A nanobody against an immunoglobulin-like domain from Priestia koreensis

A histidine, with its polar, aromatic ring, marked the middle of the site, on a short strand between a glycine and an isoleucine. The target that carried it was an immunoglobulin-like domain-containing protein from Priestia koreensis, and the binder was a 124-residue nanobody. All structures were computed, and every change in binding reflected a model's assessment of the interface, with nothing measured.

Target sequence: MHKLKLFFGLSIICVAMLTGCQQSANGRLDEKSDQQSIPSSMDNVSIKMKKSIYSVSSDHIGVTIKNNSNEVIIANNQAHFEQNIKGTWYNVPLEEPKKQTAEGHILPPKSSNDQQYSFKYVKTSLTAGKYRVVFSYAYDNKKYKVAAPFKLVK

Starting nanobody: QVKLEESGGGLVQAGGSLRLSCAASERTSSIKNMAWFRQAPGAEREFVAVIGWSDGFTYYADSVKGRFTISRDNAKVTVYLQMNNLKREDTAVYFCAVSLGGRMYLSSEYYDYWGQGTQVTVSS

Backbone model:
Amino acid sequence: MHKLKLFFGLSIICVAMLTGCQQSANGRLDEKSDQQSIPSSMDNVSIKMKKSIYSVSSDHIGVTIKNNSNEVIIANNQAHFEQNIKGTWYNVPLEEPKKQTAEGHILPPKSSNDQQYSFKYVKTSLTAGKYRVVFSYAYDNKKYKVAAPFKLVK
Amino acid sequence: QVKLEESGGGLVQAGGSLRLSCAASERTSSIKNMAWFRQAPGAEREFVAVIGWSDGFTYYADSVKGRFTISRDNAKVTVYLQMNNLKREDTAVYFCAVSLGGRMYLSSEYYDYWGQGTQVTVSS
């Protein structure tokens, strides 16, 4: 049982703008991440940021994904972003893909890829703050996540 | 500037075999991955198989695993698809694709060059 009222006490923003409420202009305020603690490495799969600080006006961020395991993994082509607001991780809303495609790419055993993740499909303006990029992958019919933190400034 | 030319399609009875070929015009040093996709009428192109050009690493869609084999000949700049135990659901236009990026994408939108396609028709 959550103290929903306590957290939604800060949703005065939504109440104050009932008829013109701007609640969904920044989905980060509305939807908490379903997993607050996500490691940067799991079972020899890891993610690291190329840089720890980016501008709010950047088009993308860069990471290195390493598969140091003995397994083939199926990596999602697009990552997911989250913002930390007062110690809690919130989803940064993305446009839903227009078309379901065979998603992902192969990351062979003992390999690594440098990857860029675009902000192009973020629905809202990015604000300065603490963020993480969440990399999702699969093997053996199970899904996994690793995440790397970064900051947006200005 | 990579031109791709597929061959080897045709009509075959269920349970039969075909071997597709895809020759690239040139530029072997830029090619990172070669793949086969297929498209049935009214459907999206779907991934079939991919091979890493330099390391020979292969990956297959579940629907063809164990029946199809992708291979390459680096000297001829050619990729092959050996298709065994063909089924009616394998009927499609088969396209060869090349990626200059290092990732083995499962989505057609990330491949840089495409052949014109070759028809495979599996009759009962």

Residues are numbered sequentially along each chain, without an antibody numbering scheme. The histidine was the target's His105, flanked by Gly104 and Ile106. The nanobody's CDR3 loop formed backbone hydrogen bonds with those neighbours, while CDR2 covered a nonpolar patch around the target's Val72. Each candidate was built from and compared with the best design so far, called the reference. All substitutions were in the binder, and the contact partners named for them belong to the target.

The first candidate carried Ser29→Asp, at a CDR1 position with no steady target contact. The takeaway was that predicted binding held steady. Aspartate made no steady contact either, so its charge probably lay too far away to matter. The reference stayed as it was.

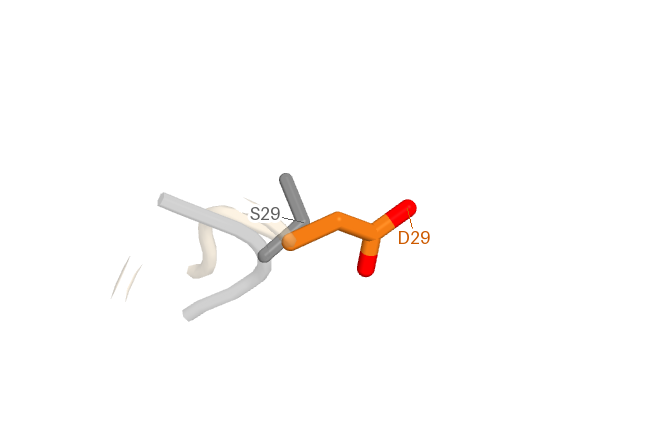
Ser29→Asp, with no target residue near enough to draw; close-ups show the old side chain in gray, the new one in orange and target residues in blue. Only one of the repeated predictions is pictured each time, with dashes for its possible hydrogen bonds; a bond that most other predictions lack is treated as absent in the text.

Phe57→Met replaced a CDR2 ring that rested on Val72, Ile106, Pro108 and Pro109. This substitution tended to worsen modelled binding and was dropped. The model could not place the nanobody with confidence. Methionine is hydrophobic too, but a flexible chain may be a poor stand-in for a flat ring against prolines.

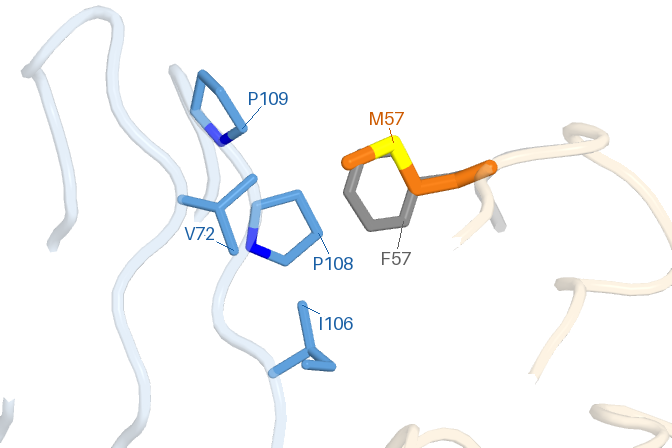
Phe57→Met beside the target's Val72, Ile106, Pro108 and Pro109.

Phe57→Trp enlarged that ring and came with Leu106→Tyr in CDR3. The binder's leucine had packed against Gly104 and Ile106 and shared a backbone hydrogen bond with Gly104. In this mutant, predicted binding was greatly diminished. No reliable pose emerged, and although either larger ring might have crowded the interface, their effects could not be separated.

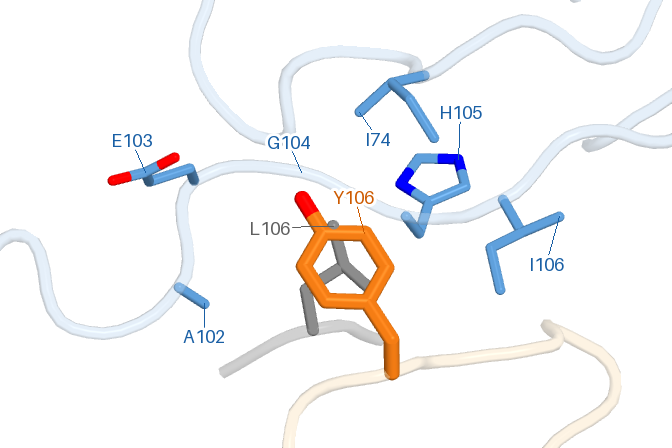
Leu106→Tyr with the target's Ile74 and the stretch from Ala102 to Ile106.

Arg103→Tyr was paired with Leu106→Val, both in CDR3. The arginine had lain against His105 and Gln115, hydrogen bonding to Gln115 and the backbone of Asp114, while the leucine covered Gly104 and Ile106. Here the predicted result was weaker binding. The pose was uncertain, leaving lost polar bonds and the shorter reach of valine as possible explanations.

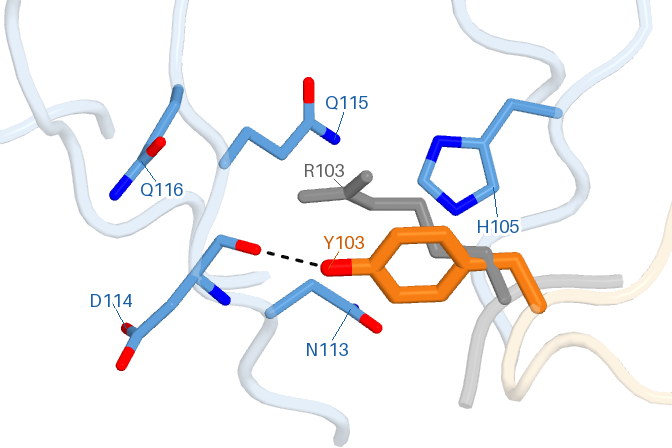
Arg103→Tyr near the target's His105 and Asn113 to Gln116.

Ser29→Asp, away from the interface, returned alongside Arg103→Asn, at the position facing His105, Asp114 and Gln115. The pair tended to improve computed binding. Asparagine kept the packing on His105 and the hydrogen bond to Gln115, and bonded to Asn113 in place of Asp114. Since Asp29 had been neutral alone and still made no steady contact, Asn103 was the likelier cause: a short amide can both donate and accept hydrogen bonds, with little flexibility to lose. Both substitutions entered the new reference.

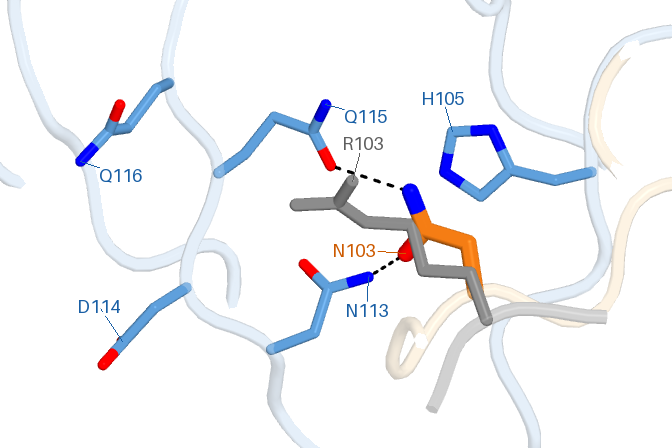
Arg103→Asn among the target's His105, Asn113, Asp114 and Gln115.

Phe57→Leu altered the ring that now lay on Val72, Pro108 and Pro109. The mutant's predicted binding was sharply diminished, and its position on the target was unresolved. Taken with methionine, this suggested that hydrophobicity was not enough and that the patch favored the shape of a phenyl ring.

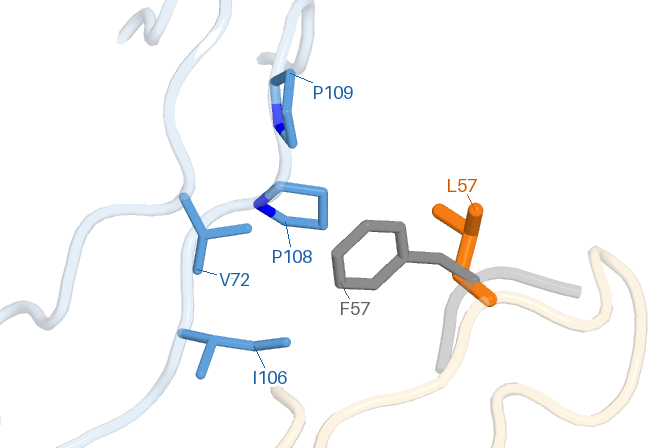
Phe57→Leu against the target's Val72, Ile106, Pro108 and Pro109.

Phe57→Arg, on the same patch, was combined with Tyr105→Leu, which removed a CDR3 ring lying against Asn77 and His105. The takeaway was a severe deterioration in modelled binding. No dependable pose was found. A charge on a nonpolar surface and the loss of a ring beside histidine were both plausible costs, but neither was isolated.

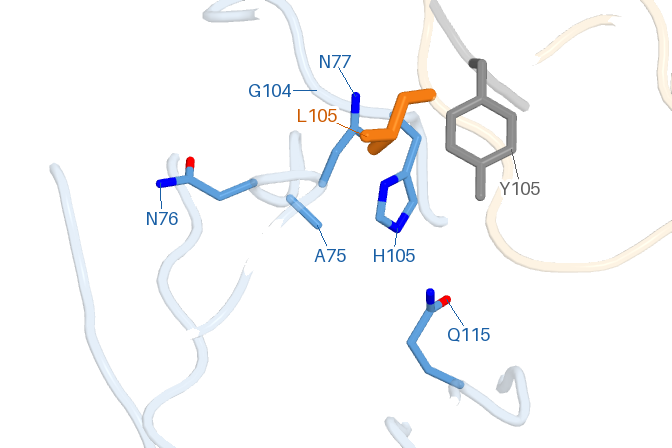
Tyr105→Leu, laid onto the earlier design's pose, near the target's Asn77, Gly104, His105 and Gln115.

Met104→Ile changed a CDR3 residue that packed on Ile106 and Pro108 and made a backbone hydrogen bond to Ile106. It tended to worsen predicted binding. Isoleucine retained the bond and the packing on Ile106 but no longer reached Pro108, and the binder's Phe57 traded Pro109 for Ile106. A side chain branched so near the backbone may have fitted less easily than methionine.

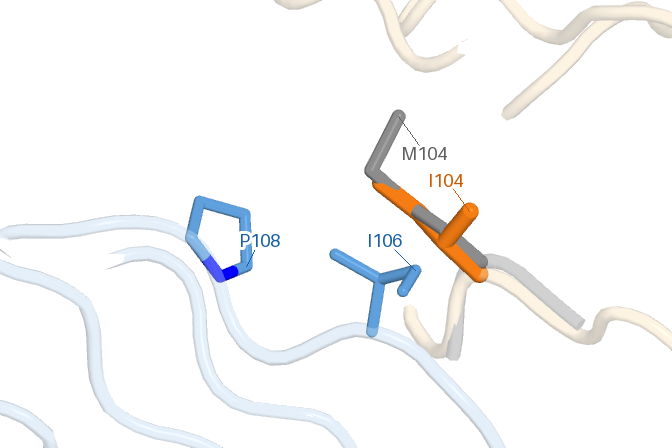
Met104→Ile beside the target's Ile106 and Pro108.

Tyr105→Arg put a long, charged side chain where the ring had met Asn77 and His105. Computed binding was greatly diminished in this mutant, which could not be positioned reliably. As the only substitution, it showed that the tyrosine mattered to the prediction, perhaps because its broad, neutral face suited the histidine.

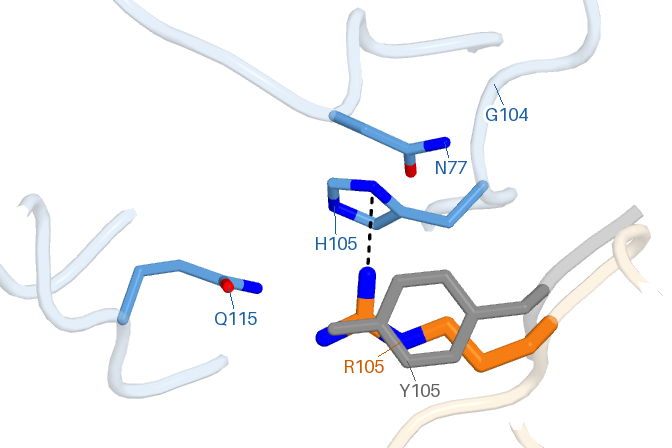
Tyr105→Arg near the target's Asn77, Gly104, His105 and Gln115.

Met104→His revisited the methionine over Ile106 and Pro108. The verdict was that predicted binding deteriorated steeply. Histidine kept both contacts and the backbone bond, and Phe57 again exchanged Pro109 for Ile106. The contacts alone did not explain so large a loss, though a rigid, polar ring may have suited this nonpolar spot poorly.

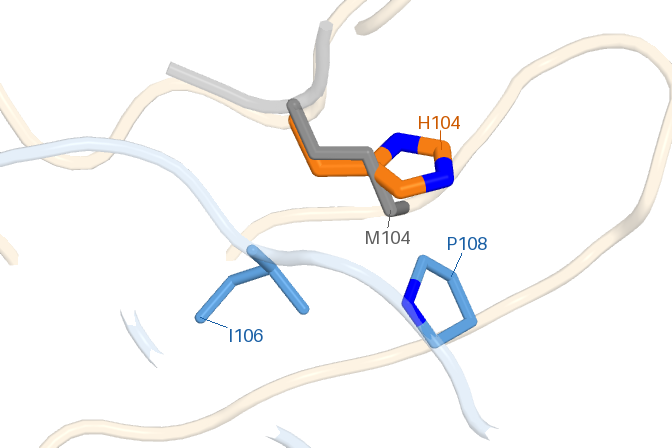
Met104→His next to the target's Ile106 and Pro108.

Gly102→Ser and Asn103→Lys changed neighbouring CDR3 positions. The glycine had no steady contact, whereas the asparagine touched His105 and hydrogen bonded to Asn113 and Gln115. Together they tended to weaken modelled binding. Serine only grazed Asn113, and lysine packed on His105 and Asn113 but kept the hydrogen bond only to Gln115. The lost bond fitted a preference for asparagine, although replacing glycine could also have strained the loop.

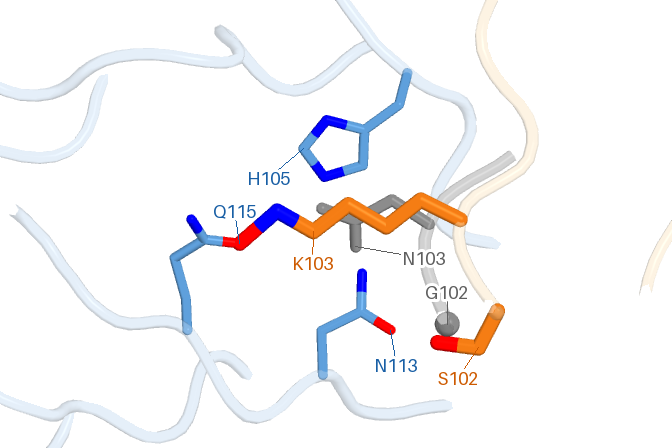
Asn103→Lys and Gly102→Ser with the target's His105, Asn113 and Gln115.

Ser107→Gly removed a CDR3 side chain at a position that brushed Thr101, Glu103 and Gly104. In this mutant, predicted binding was enhanced. Glycine kept just a faint contact with Gly104, so added packing there was not the explanation. It may have relieved crowding or let the loop bend more comfortably. Gly107 joined the reference.

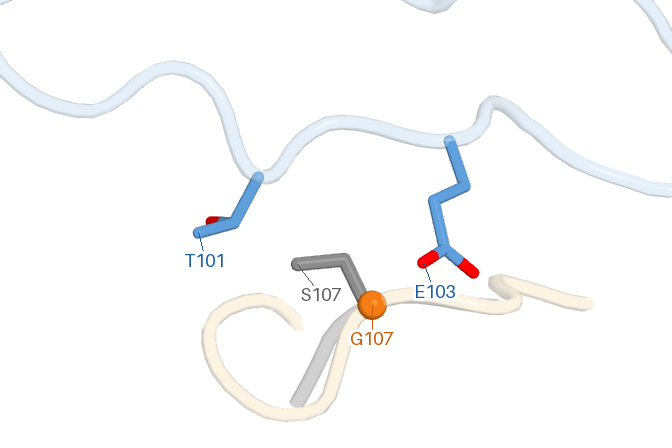
Ser107→Gly near the target's Thr101 and Glu103.

Met104→Ile was tried on this reference, where methionine's only steady contact was its backbone bond to Ile106. The takeaway was again a deterioration in computed binding. Isoleucine kept that bond, and both it and Phe57 gained packing on Ile106, but the binder's Asn103 lost its hydrogen bond to Gln115. Branching may have disturbed the adjoining residue, at a cost the extra packing did not repay.

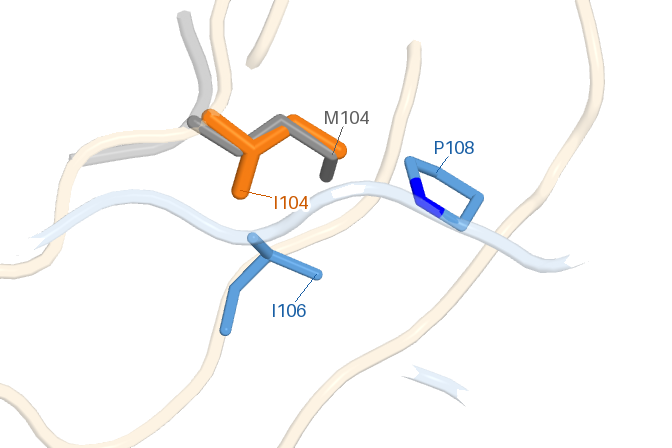
Met104→Ile in the Gly107 background, with the target's Ile106 and Pro108.

Gly107→Thr placed a branched side chain where glycine had skimmed Gly104. It tended to worsen predicted binding, even though threonine packed against Glu103. With glycine ahead of both serine and threonine, this position seemed to need room or backbone freedom more than contact.

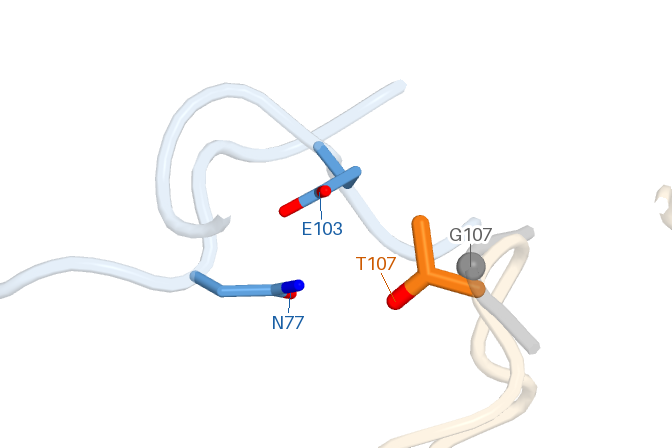
Gly107→Thr near the target's Asn77 and Glu103.

Tyr110→Glu replaced a CDR3 ring that packed on Asn77 and hydrogen bonded to it. The mutant's modelled binding was enhanced, and it became the reference. Glutamate hardly reached Asn77, so its own contacts did not account for the gain. Removing the bulky ring may have let the loop settle differently.

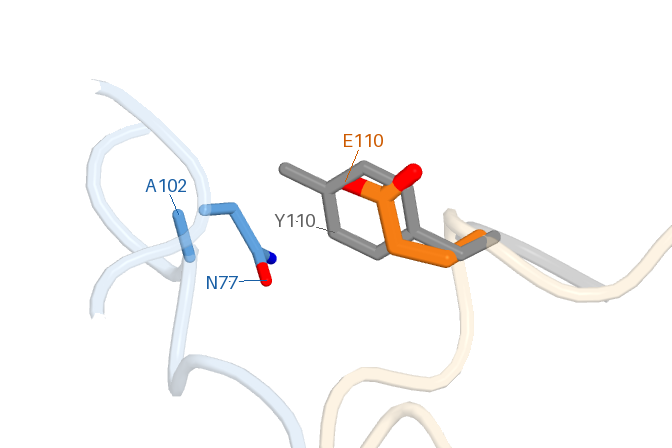
Tyr110→Glu with the target's Asn77 and Ala102.

Tyr105→Arg was next combined with Leu106→Val. The tyrosine still lay against Asn77 and His105, and the leucine now packed on Ile74, Glu103, Gly104 and Ile106 while keeping its backbone bond to Gly104. The result was a steep deterioration in predicted binding, with no trustworthy pose. Arginine alone had been very costly earlier, so valine's share could not be judged.

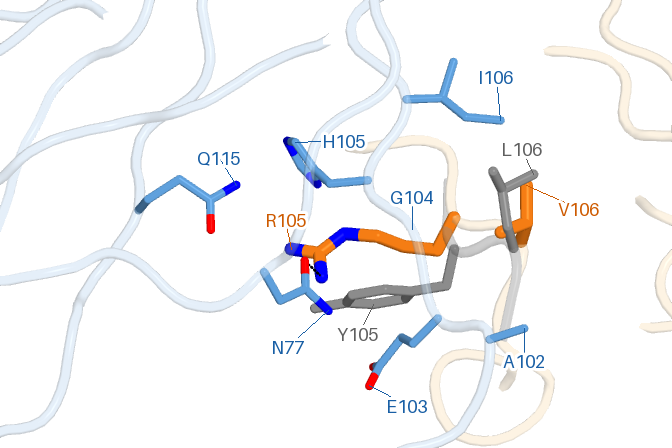
Leu106→Val and Tyr105→Arg near the target's Asn77, Ala102 to Ile106, and Gln115.

Met104→Leu, at the residue packed on and backbone bonded to Ile106, was paired with Leu106→Tyr, at the residue spanning Ile74, Glu103, Gly104 and Ile106. This pair tended to worsen computed binding greatly. Both backbone bonds survived, Leu104 reached Pro108, and Tyr106 added Ala102 and His105. However, the binder's Asn103 lost its hold on His105 and Gln115, and Tyr105 parted from Asn77. The new side chains may have displaced their neighbours, though neither could be singled out.

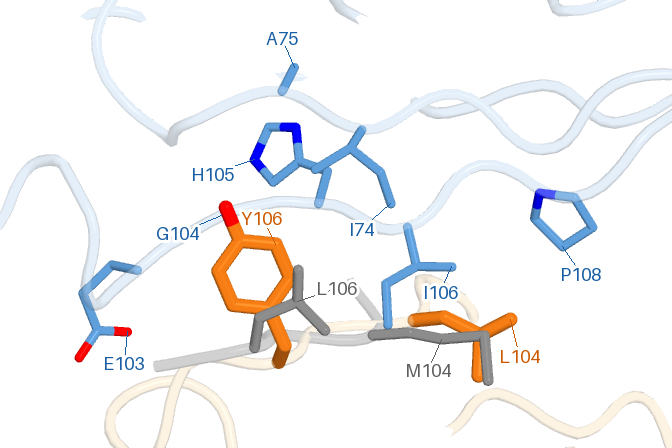
Leu106→Tyr and Met104→Leu near the target's Ile74, Glu103 to Ile106, and Pro108.

The best design overall carried Ser29→Asp, Arg103→Asn, Ser107→Gly and Tyr110→Glu. It was predicted to bind far better than the starting nanobody, with a confidently modelled interface.

Final nanobody: QVKLEESGGGLVQAGGSLRLSCAASERTDSIKNMAWFRQAPGAEREFVAVIGWSDGFTYYADSVKGRFTISRDNAKVTVYLQMNNLKREDTAVYFCAVSLGGNMYLGSEEYDYWGQGTQVTVSS

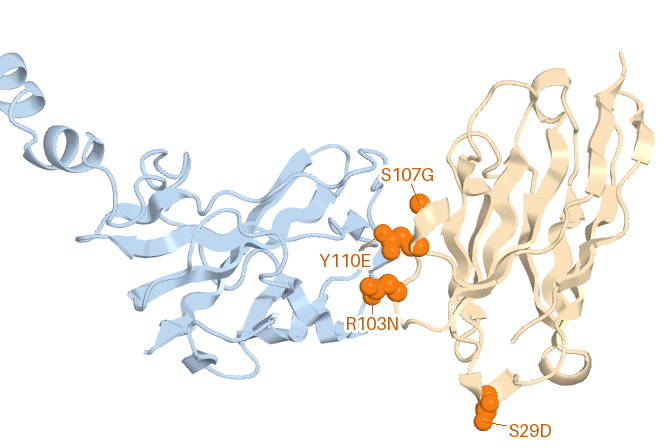
The final complex, with the target in pale blue, the binder in pale orange and the side chains that differ from the start as orange spheres.

The predictions favored a binder whose Met104 and Leu106 paired through their backbones with the target's Ile106 and Gly104, with nonpolar side chains over the neighbouring surface. Beside the target's His105, they favored the aromatic Tyr105 and the short amide of Asn103, which bonded to Asn113 and Gln115. The target's Val72, Pro108 and Pro109 were best served by the phenyl ring of Phe57, with the binder's untested Tyr59 covering Val72 and Ile106. Glycine was preferred at binder position 107 and glutamate over tyrosine at 110, while the unchanged Glu109 hydrogen bonded to the target's Thr101 and the backbone of Ala102.

The predictions argued against aliphatic replacements at binder position 57, isoleucine or histidine at 104, arginine at 105 and added bulk at 107. Replacing Leu106 also looked risky, although it was only tried alongside other substitutions. Above all, they discouraged gaining contact at one position at the expense of its neighbours' hydrogen bonds and packing.